# Designing a minibinder against a *Vagococcus* DNA replication protein

The target is a DNA replication protein from *Vagococcus*.

Target sequence: MARVLSVIESSVLNLVPQGMDNRRNLKEIASLIDLDMRSIQEIINRLISYGVPICAFRGNNQSGVYIPTNQEELRLGTRAVKSQIKEMMIRVDRVEKADLINWKSAVVTTKQSELEV

Starting binder sequence: DDDDEDYRRDMMRRFMRIMDDLFPDFRAFRARLAAGGDDGDGSDEEFDRFLDRLRDEHPEFFREFENFLMFN

Predicted starting complex, target first:
Amino acid sequence: MARVLSVIESSVLNLVPQGMDNRRNLKEIASLIDLDMRSIQEIINRLISYGVPICAFRGNNQSGVYIPTNQEELRLGTRAVKSQIKEMMIRVDRVEKADLINWKSAVVTTKQSELEV
Amino acid sequence: DDDDEDYRRDMMRRFMRIMDDLFPDFRAFRARLAAGGDDGDGSDEEFDRFLDRLRDEHPEFFREFENFLMFN
Repeated sequence: MARVLSVIESSVLNLVPQGMDNRRNLKEIASLIDLDMRSIQEIINRLISYGVPICAFRGNNQSGVYIPTNQEELRLGTRAVKSQIKEMMIRVDRVEKADLINWKSAVVTTKQSELEV
Repeated sequence: DDDDEDYRRDMMRRFMRIMDDLFPDFRAFRARLAAGGDDGDGSDEEFDRFLDRLRDEHPEFFREFENFLMFN
């Protein structure tokens, strides 16, 4: 049986664009509906739990949410998120394993005046 | 800003601690990633299995972490 969305859920869904390249920042959605960021996040979570395929993409220039229009956009959205998690886990592991006493002996700094252009 | 960066650090610390405590094989997975064993599709599938286990065993934290990834 199809779920009947509330007025606010419908309004948020209508503001999530289709297509990764059209992705929209959550702050923009929150501003357009005049709700705080946590409220928008909760509504999006409910939409996802209903089966709406909302993805996020964090790019160098623009992060945002979208509804994928094909399997590649779905794969890229989920892959980008997993890649970010893996990078963060690697960074944490390397810092935790760092030699706080002797790390300086493992690197040689380069000053601007010593660079050969 | 500072509040956002603190939130990101705290969430990752909590995620790592919970996963390490719940899943002994998660430490081995992290070690392989840090050693340059990220092969993309294979490690994505292995990570998905860990996330599924987290959802089953710690659903409220899984939702918080999923929100963190989606919105930050």

Every structure and every verdict on binding below was computed; nothing was measured.

## p.Ser43Trp, p.Asn67Thr, p.Leu69His

The first design placed a large aromatic ring on the binder's third helix (p.Ser43Trp) and changed two residues on its fourth (p.Asn67Thr and p.Leu69His). Together the mutations were expected to hurt binding, so the parent stayed as it was. Neither the parent nor the new design had a reliable predicted placement on the target. There are therefore no contacts to explain the drop, and no way to say which mutation caused it.

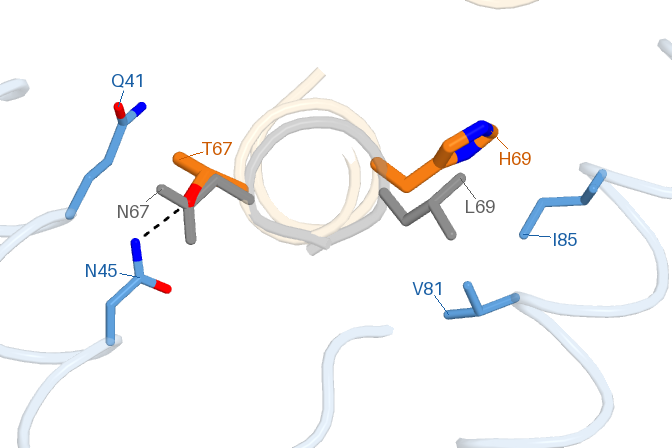
Close-up of p.Leu69His and p.Asn67Thr, with old side chains in gray, new ones in orange, and the target's Gln41, Asn45, Val81 and Ile85 in blue. Only one of the repeated predictions is pictured each time, with dashes for its possible hydrogen bonds; the text follows the consensus of the predictions, so the two can differ.

## p.Tyr7Arg, p.Glu66Met, p.Phe71Leu

This design changed Tyr7 on helix 1 and two residues on helix 4, Glu66 and Phe71. Predicted affinity increased, and all three mutations were carried into a new parent. The binder now had a trustworthy modelled placement. Its Met66 packed on the target's Ile85, and its Leu71 packed on the target's Leu26, Gln41 and Ile44. Arg7 was less obviously useful, since it sat near the target's Arg38, which has the same charge. Greasy side chains at 66 and 71 probably suit the greasy residues they meet, but the three mutations were not tested apart.

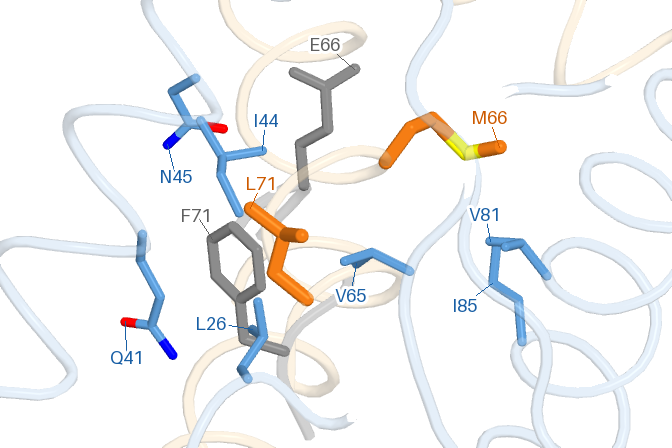
Close-up of p.Phe71Leu and p.Glu66Met, with the target's Leu26, Gln41, Ile44, Asn45, Val65, Val81 and Ile85.

## p.Arg7Gln, p.Ala31Val, p.Leu71Asp

Here Arg7 became neutral, Ala31 on helix 2 grew slightly, and Leu71 became acidic. The set was predicted to diminish binding by a large margin, and the parent was kept. In that parent, Arg7 lay near the like-charged Arg38 of the target, Ala31 made only slight contact with the target's Lys97, and Leu71 packed on Leu26, Gln41 and Ile44. The new design had no dependable placement. The likeliest culprit is Asp71, which puts a negative charge where the target offers Leu26 and Ile44.

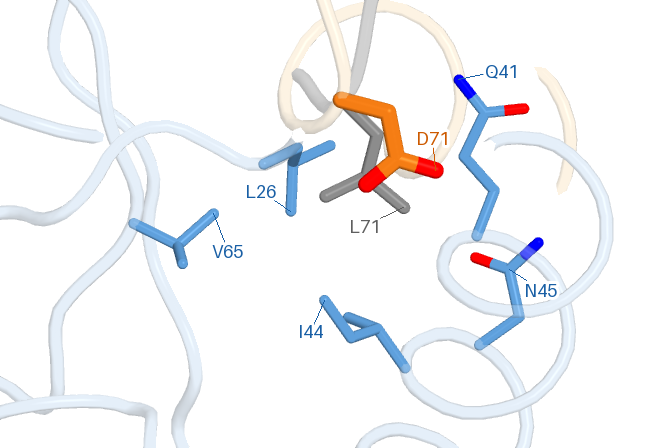
Close-up of p.Leu71Asp, the variant laid onto the earlier design's pose, with the target's Leu26, Gln41, Ile44, Asn45 and Val65.

## p.Asp38Val, p.Asp44Gln, p.Phe47Asn

These mutations fell in the loop before helix 3 (Asp38) and on the helix itself (Asp44 and Phe47). The predicted effect was negative, and none was kept. In the parent, Asp38 had no lasting contact with the target, Asp44 formed a salt bridge with the target's Lys86, and Phe47 packed on Ile85, Lys86 and Met89. With the replacements, the predicted docking became unreliable. Asn47 is short and uncharged, so it probably could neither replace the ring's greasy surface nor offer Lys86 a charge.

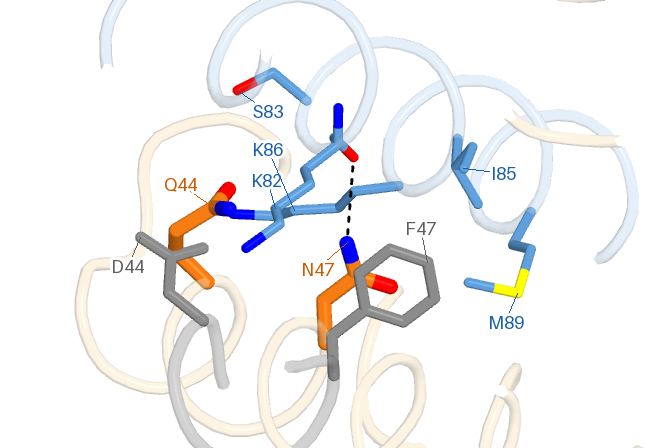
Close-up of p.Phe47Asn and p.Asp44Gln, with the target's Lys82, Ser83, Ile85, Lys86 and Met89.

## p.Leu33Phe, p.Ser43Gly, p.Leu71Met

This design enlarged Leu33 on helix 2, removed the side chain of Ser43, and exchanged Leu71 for another greasy residue. It was expected to hurt binding, and the parent stood. Before the change, Leu33 packed on the target's Lys86 and Ile90, Ser43 hydrogen-bonded to Lys86, and Leu71 packed on Leu26, Gln41 and Ile44. Afterwards no placement could be trusted. The contacts do not show which of the three was responsible.

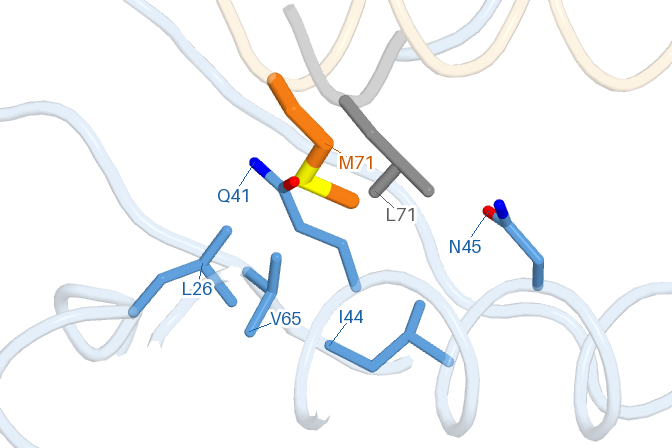
Close-up of p.Leu71Met, with the target's Leu26, Gln41, Ile44, Asn45 and Val65.

## p.Leu51Phe

Only one residue changed here, Leu51 on helix 3, so the result belongs to it alone. Predicted affinity decreased sharply, and Leu51 was retained. In the parent it packed on the target's Lys82; with Phe51 the model lost its firm placement. Both side chains are greasy, so the larger size of the ring is the likelier problem.

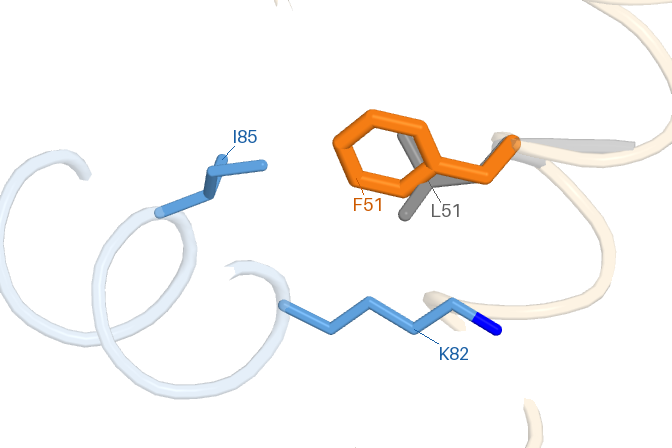
Close-up of p.Leu51Phe, the variant laid onto the earlier design's pose, with the target's Lys82 and Ile85.

## p.Phe23Ser, p.Ala34Met, p.Asp52Arg, p.Asp56Glu

Four positions changed: Phe23 in a loop, Ala34 on helix 2, and Asp52 and Asp56 on helix 3. The predicted effect was strongly negative, and the parent was unchanged. Only Ala34 had a steady contact to lose, a hydrogen bond from its backbone to the target's Arg94. The new design had no reliable docked structure. Met34 is much bulkier than alanine and may have crowded this spot, though the other three mutations cannot be cleared.

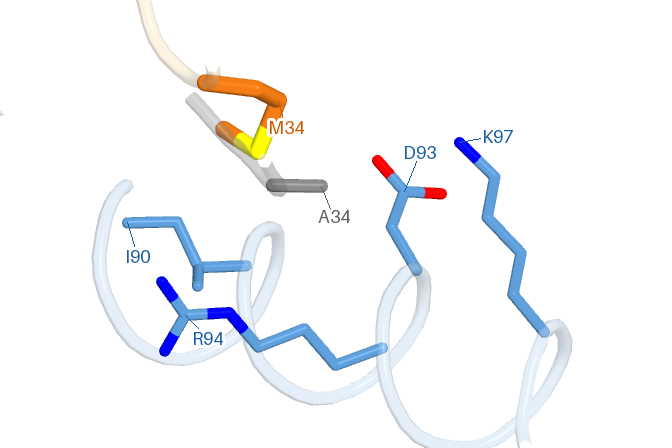
Close-up of p.Ala34Met, the variant laid onto the earlier design's pose, with the target's Ile90, Asp93, Arg94 and Lys97.

## p.Arg9Leu, p.Leu33Val, p.Asn67Thr, p.Leu69Ala

This design made Arg9 on helix 1 greasy, trimmed Leu33 and Leu69, and tried p.Asn67Thr again in a new setting. It was predicted to boost binding, and all four mutations entered the parent. Leu9 just grazed the target's Val92, where Arg9 had no steady contact. Val33 kept its packing on Ile90 but gave up Lys86. Thr67 packed on Asn45, which Asn67 had touched only lightly along with Ile48. Ala69 kept Ile85, lost Met88 and gained a backbone hydrogen bond to Gln84. Elsewhere, the binder's Arg8 no longer sat close to the like-charged Arg58. The smaller side chains at 33 and 69 may have fitted better, but the gain belongs to the set.

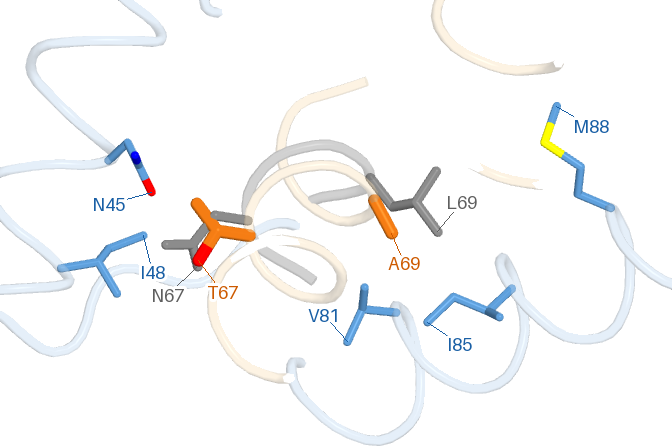
Close-up of p.Leu69Ala and p.Asn67Thr, with the target's Asn45, Ile48, Val81, Ile85 and Met88.

## p.Arg13Phe, p.Leu71Asp, p.Asn72Gln

Arg13 on helix 1 became aromatic, Leu71 again became acidic, and Asn72 at the tail was lengthened. Together they were expected to hurt binding badly, and the parent remained. Phe13 exchanged a salt bridge with the target's Glu96 for packing on Met88 and Val92. Asp71 kept only a faint touch on Gln41 and Asn45, losing Leu26 and Ile44. Gln72 packed on Gln84 instead of hydrogen-bonding to Gln41. The whole binder also shifted, and Arg30 lost its salt bridge with Asp93. As before, a charge at 71 probably suits this greasy site poorly.

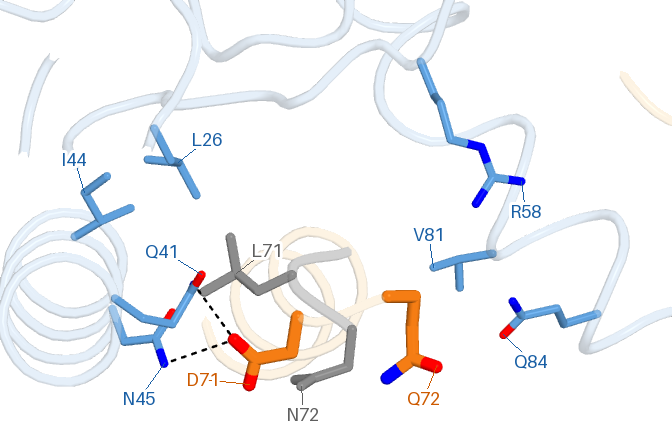
Close-up of p.Leu71Asp and p.Asn72Gln, with the target's Leu26, Gln41, Ile44, Asn45, Arg58, Val81 and Gln84.

## p.Met16Lys, p.Asp48Gln, p.Ala69Phe

These mutations put a positive charge on helix 1, removed a negative one from helix 3, and placed a ring on helix 4. Predicted affinity decreased by a large amount, so none was kept. Met16 had packed on the target's Met89 and Val92, whereas Lys16 found no steady partner. Gln48 still packed on Lys82 but lost Asp48's salt bridge with it. Phe69 packed on Ile85 and Met88, without the backbone hydrogen bond to Gln84. Arg27 and Arg30 gained salt bridges with Glu96 as Arg13 lost its own. The charge of Lys16 beside greasy Met89 and Val92 is one plausible cause among several.

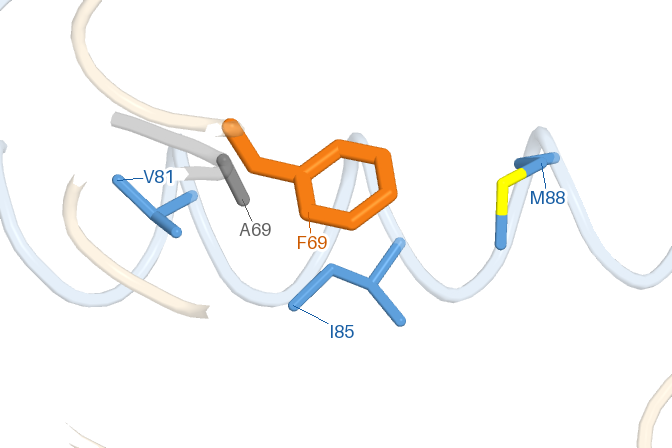
Close-up of p.Ala69Phe, with the target's Val81, Ile85 and Met88.

## p.Met16Lys, p.Arg30Thr, p.Ala34Pro, p.Leu71Lys

Here p.Met16Lys returned alongside two changes on helix 2, Arg30 and Ala34, and a lysine at 71. The design was predicted to diminish binding severely, leaving the parent in place. At stake were Met16's packing on the target's Met89 and Val92, Arg30's salt bridge with Asp93, Ala34's backbone hydrogen bond to Arg94, and Leu71's packing on Leu26, Gln41 and Ile44. No placement held up afterwards. Two new positive charges in greasy surroundings, at 16 and 71, may have contributed.

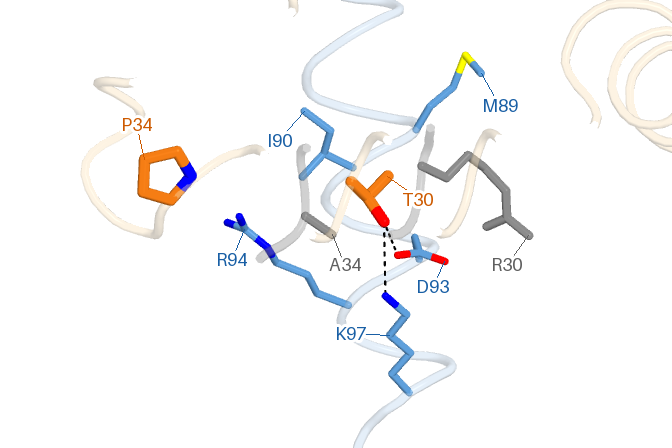
Close-up of p.Arg30Thr and p.Ala34Pro, with the target's Met89, Ile90, Asp93, Arg94 and Lys97.

## p.Glu5Val, p.Arg13Lys, p.Asp44Tyr

This design changed Glu5 and Arg13 on helix 1 and Asp44 on helix 3. Predicted affinity was essentially unchanged, so the parent was not replaced. Position 5 had no steady contact before or after. Lys13 kept the salt bridge with the target's Glu96, as expected when one positive charge replaces another. Tyr44 gave up the salt bridge with Lys86 and packed on Arg79, Lys82 and Ser83. Meanwhile the binder's Asp41 gained a salt bridge with Arg79, and its Arg55 moved near the like-charged Lys82.

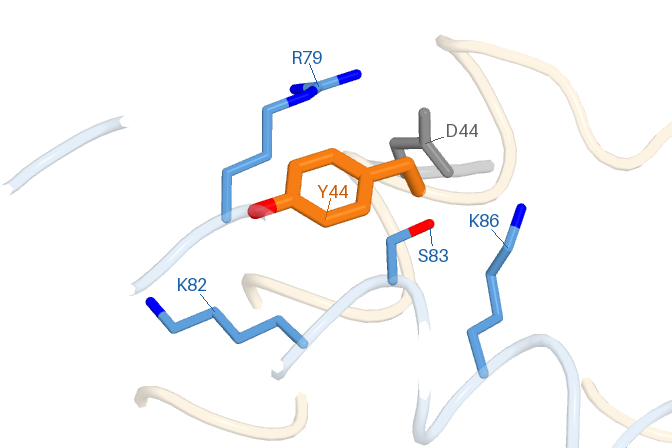
Close-up of p.Asp44Tyr, with the target's Arg79, Lys82, Ser83 and Lys86.

## p.Arg8Met, p.Phe47Glu, p.Phe62His, p.Arg63Thr

Arg8 on helix 1 became greasy, Phe47 on helix 3 became acidic, and Phe62 and Arg63 on helix 4 became His and Thr. The predicted effect was positive, and all four joined the parent. Met8 packed on the target's Met88, Arg91 and Val92, where Arg8 had only brushed Met88. Glu47 lost Ile85 and Met89 but packed on Lys82 and Lys86, with a salt bridge to the latter. Thr63 packed on Ile48 and Ser49, while position 62 had no steady contact either way. Arg13's salt bridge with Glu96 was lost. Greasy Met8 probably suits Met88 and Val92 better than a charge, but its share of the gain is unknown.

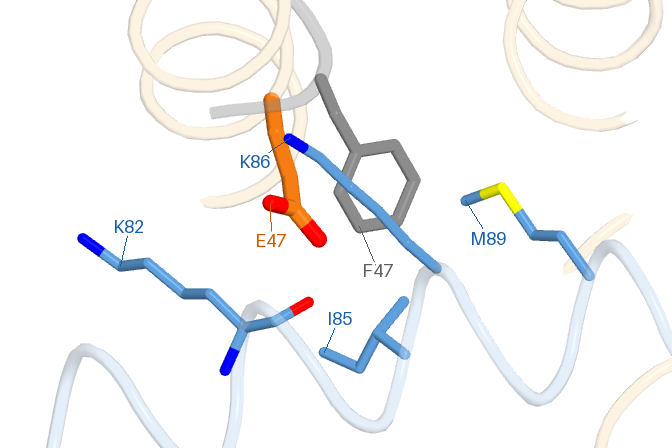
Close-up of p.Phe47Glu, with the target's Lys82, Ile85, Lys86 and Met89.

## p.Met16Lys, p.Phe26Tyr, p.Gly40Ala, p.Ala69Gly

Lysine was tried at 16 once more, with changes to Phe26 on helix 2, Gly40 in a loop and Ala69 on helix 4. The combination was expected to hurt binding greatly, and the parent was kept. Lys16 did form salt bridges with the target's Asp93 and Glu96 and still packed on Met89, but lost Val92. Tyr26 only skimmed Met89, on which Phe26 had packed. Position 40 brushed Lys86 in both designs. Gly69 has no side chain to pack, which may explain why firm contact with Ile85 and Met88 was lost. Met8 also lost Arg91 and Val92.

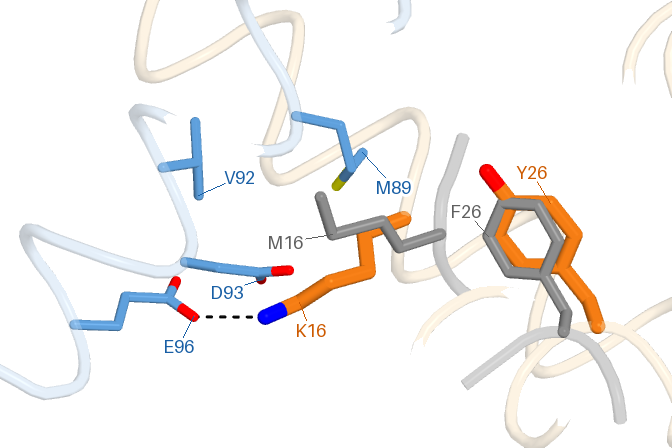
Close-up of p.Met16Lys and p.Phe26Tyr, with the target's Met89, Val92, Asp93 and Glu96.

## p.Glu5Ile, p.Ala34Phe, p.Glu47Gln, p.Met70Gln

One residue changed on each helix: Glu5, Ala34, Glu47 and Met70. Predicted affinity decreased markedly, and none was retained. In the parent, Glu5 now formed a salt bridge with the target's Arg91, Ala34 packed on Asp93, and Glu47 held Lys86 by a salt bridge. Met70 packed on Ile54, Cys55 and Ala56, and its backbone hydrogen-bonded to Arg58. The new design had no credible placement. Gln70 is more polar than methionine and may fit poorly beside Ile54 and Ala56, but the set does not isolate it.

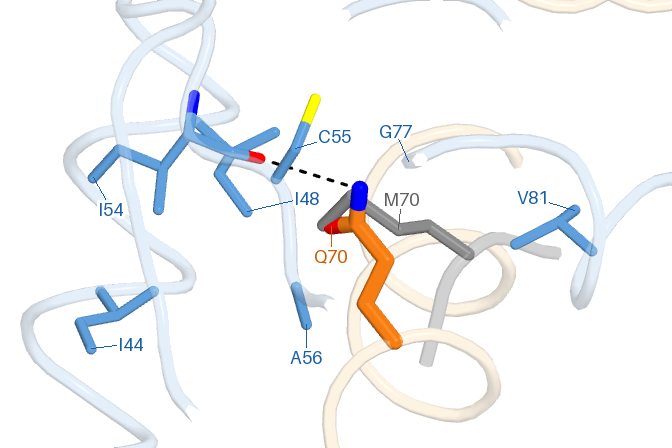
Close-up of p.Met70Gln, with the target's Ile44, Ile48, Ile54, Cys55, Ala56, Gly77 and Val81.

## p.Glu47Leu

This mutation came alone, on helix 3. It was predicted to boost binding, and Leu47 entered the parent. Glu47 had packed on the target's Lys82 and Lys86 and formed a salt bridge with Lys86. Leu47 gave up that bridge and packed on Lys82 and Ile85. Nearby, Val33 gained packing on Met89 and Asp48 on Lys82, while Ala69 lost Met88. A greasy side chain probably suits Ile85 better than a charged one, enough to outweigh the lost salt bridge.

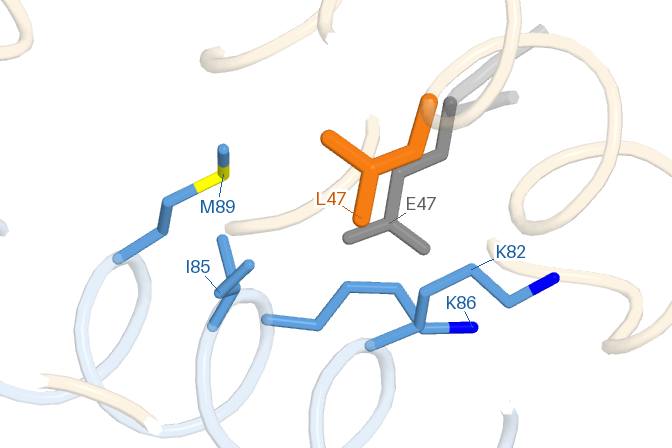
Close-up of p.Glu47Leu, with the target's Lys82, Ile85, Lys86 and Met89.

## p.Arg13Asn, p.Val33Trp, p.Asp48Phe, p.Phe68Trp

This design changed Arg13 on helix 1, Val33 on helix 2, Asp48 on helix 3 and Phe68 on helix 4. It was expected to hurt binding heavily, and the parent stayed. Asn13 lost Arg13's slight touch on the target's Glu96. Trp33 kept Lys86 but exchanged Met89 for Ile90. Phe48 packed on Lys82 without Asp48's salt bridge, and position 68 packed on Met88 in both designs. Farther away, Glu5 lost its salt bridge with Arg91, and Met8 lost Met88 and Arg91. Trp33's bulk may have disturbed the fit, though new packing by Leu47 and Thr67 shows the losses were not uniform.

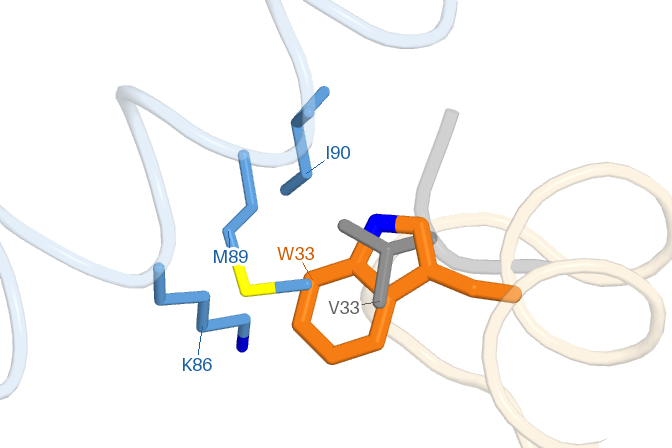
Close-up of p.Val33Trp, the old binder laid onto the new pose, with the target's Lys86, Met89 and Ile90.

## The best design

The parent that gained p.Glu47Leu remained the best overall, with predicted binding far better than the start's and a confident modelled interface.

Final binder sequence: DDDDEDRMLDMMRRFMRIMDDLFPDFRAFRARVAAGGDDGDGSDEELDRFLDRLRDEHPEFHTEFMTFAMLN

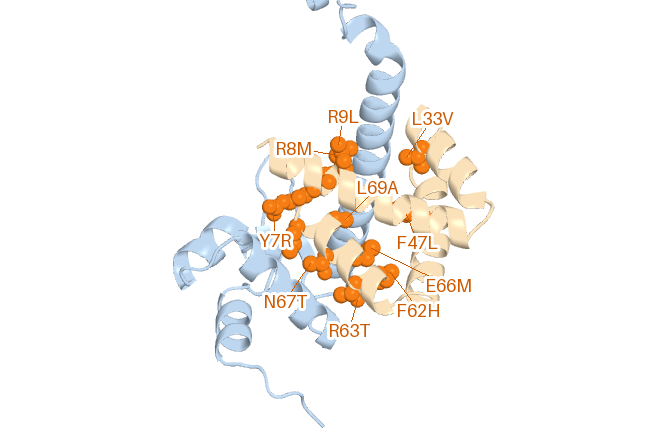
The whole final complex, with the target in pale blue, the binder in pale orange, and side chains that differ from the start as orange spheres.

## What this target wants from a binder

The predictions favor a greasy core on the binder facing the target's Ile85, Met88, Met89 and Val92. Met8, Met12, Phe15, Met16, Phe26, Leu47, Phe65 and Met66 all contribute. The clearest evidence is at 47, where leucine alone improved on glutamate. Lysine at 16 appeared only in designs that fared much worse, even when it formed salt bridges.

At the binder's tail, position 71 favors leucine against the target's Leu26, Gln41 and Ile44. Aspartate and lysine there always accompanied large losses, and methionine a plain one, though never alone. Met70 beside Ile54, Cys55 and Ala56 also looks worth keeping.

Size matters too. Phenylalanine at 51 was harmful by itself, so leucine is the safer choice. Small residues are favored at 34 and 69, and valine at 33, because every bulkier replacement came with a loss; glycine at 69 did as well. These cases rest on grouped mutations.

Around the core, acids suit the target's basic residues: Asp48 pairs with Lys82, Asp44 with Lys86, and Glu5 with Arg91. Asp48 has the steadier support, since both replacements accompanied large losses. Position 44 is more forgiving, as tyrosine was tolerated within its set. Overall, the predictions favor greasy side chains of the right size in the center and acids beside the lysines and arginine, and they warn against charge at 16 or 71 and extra bulk at 51.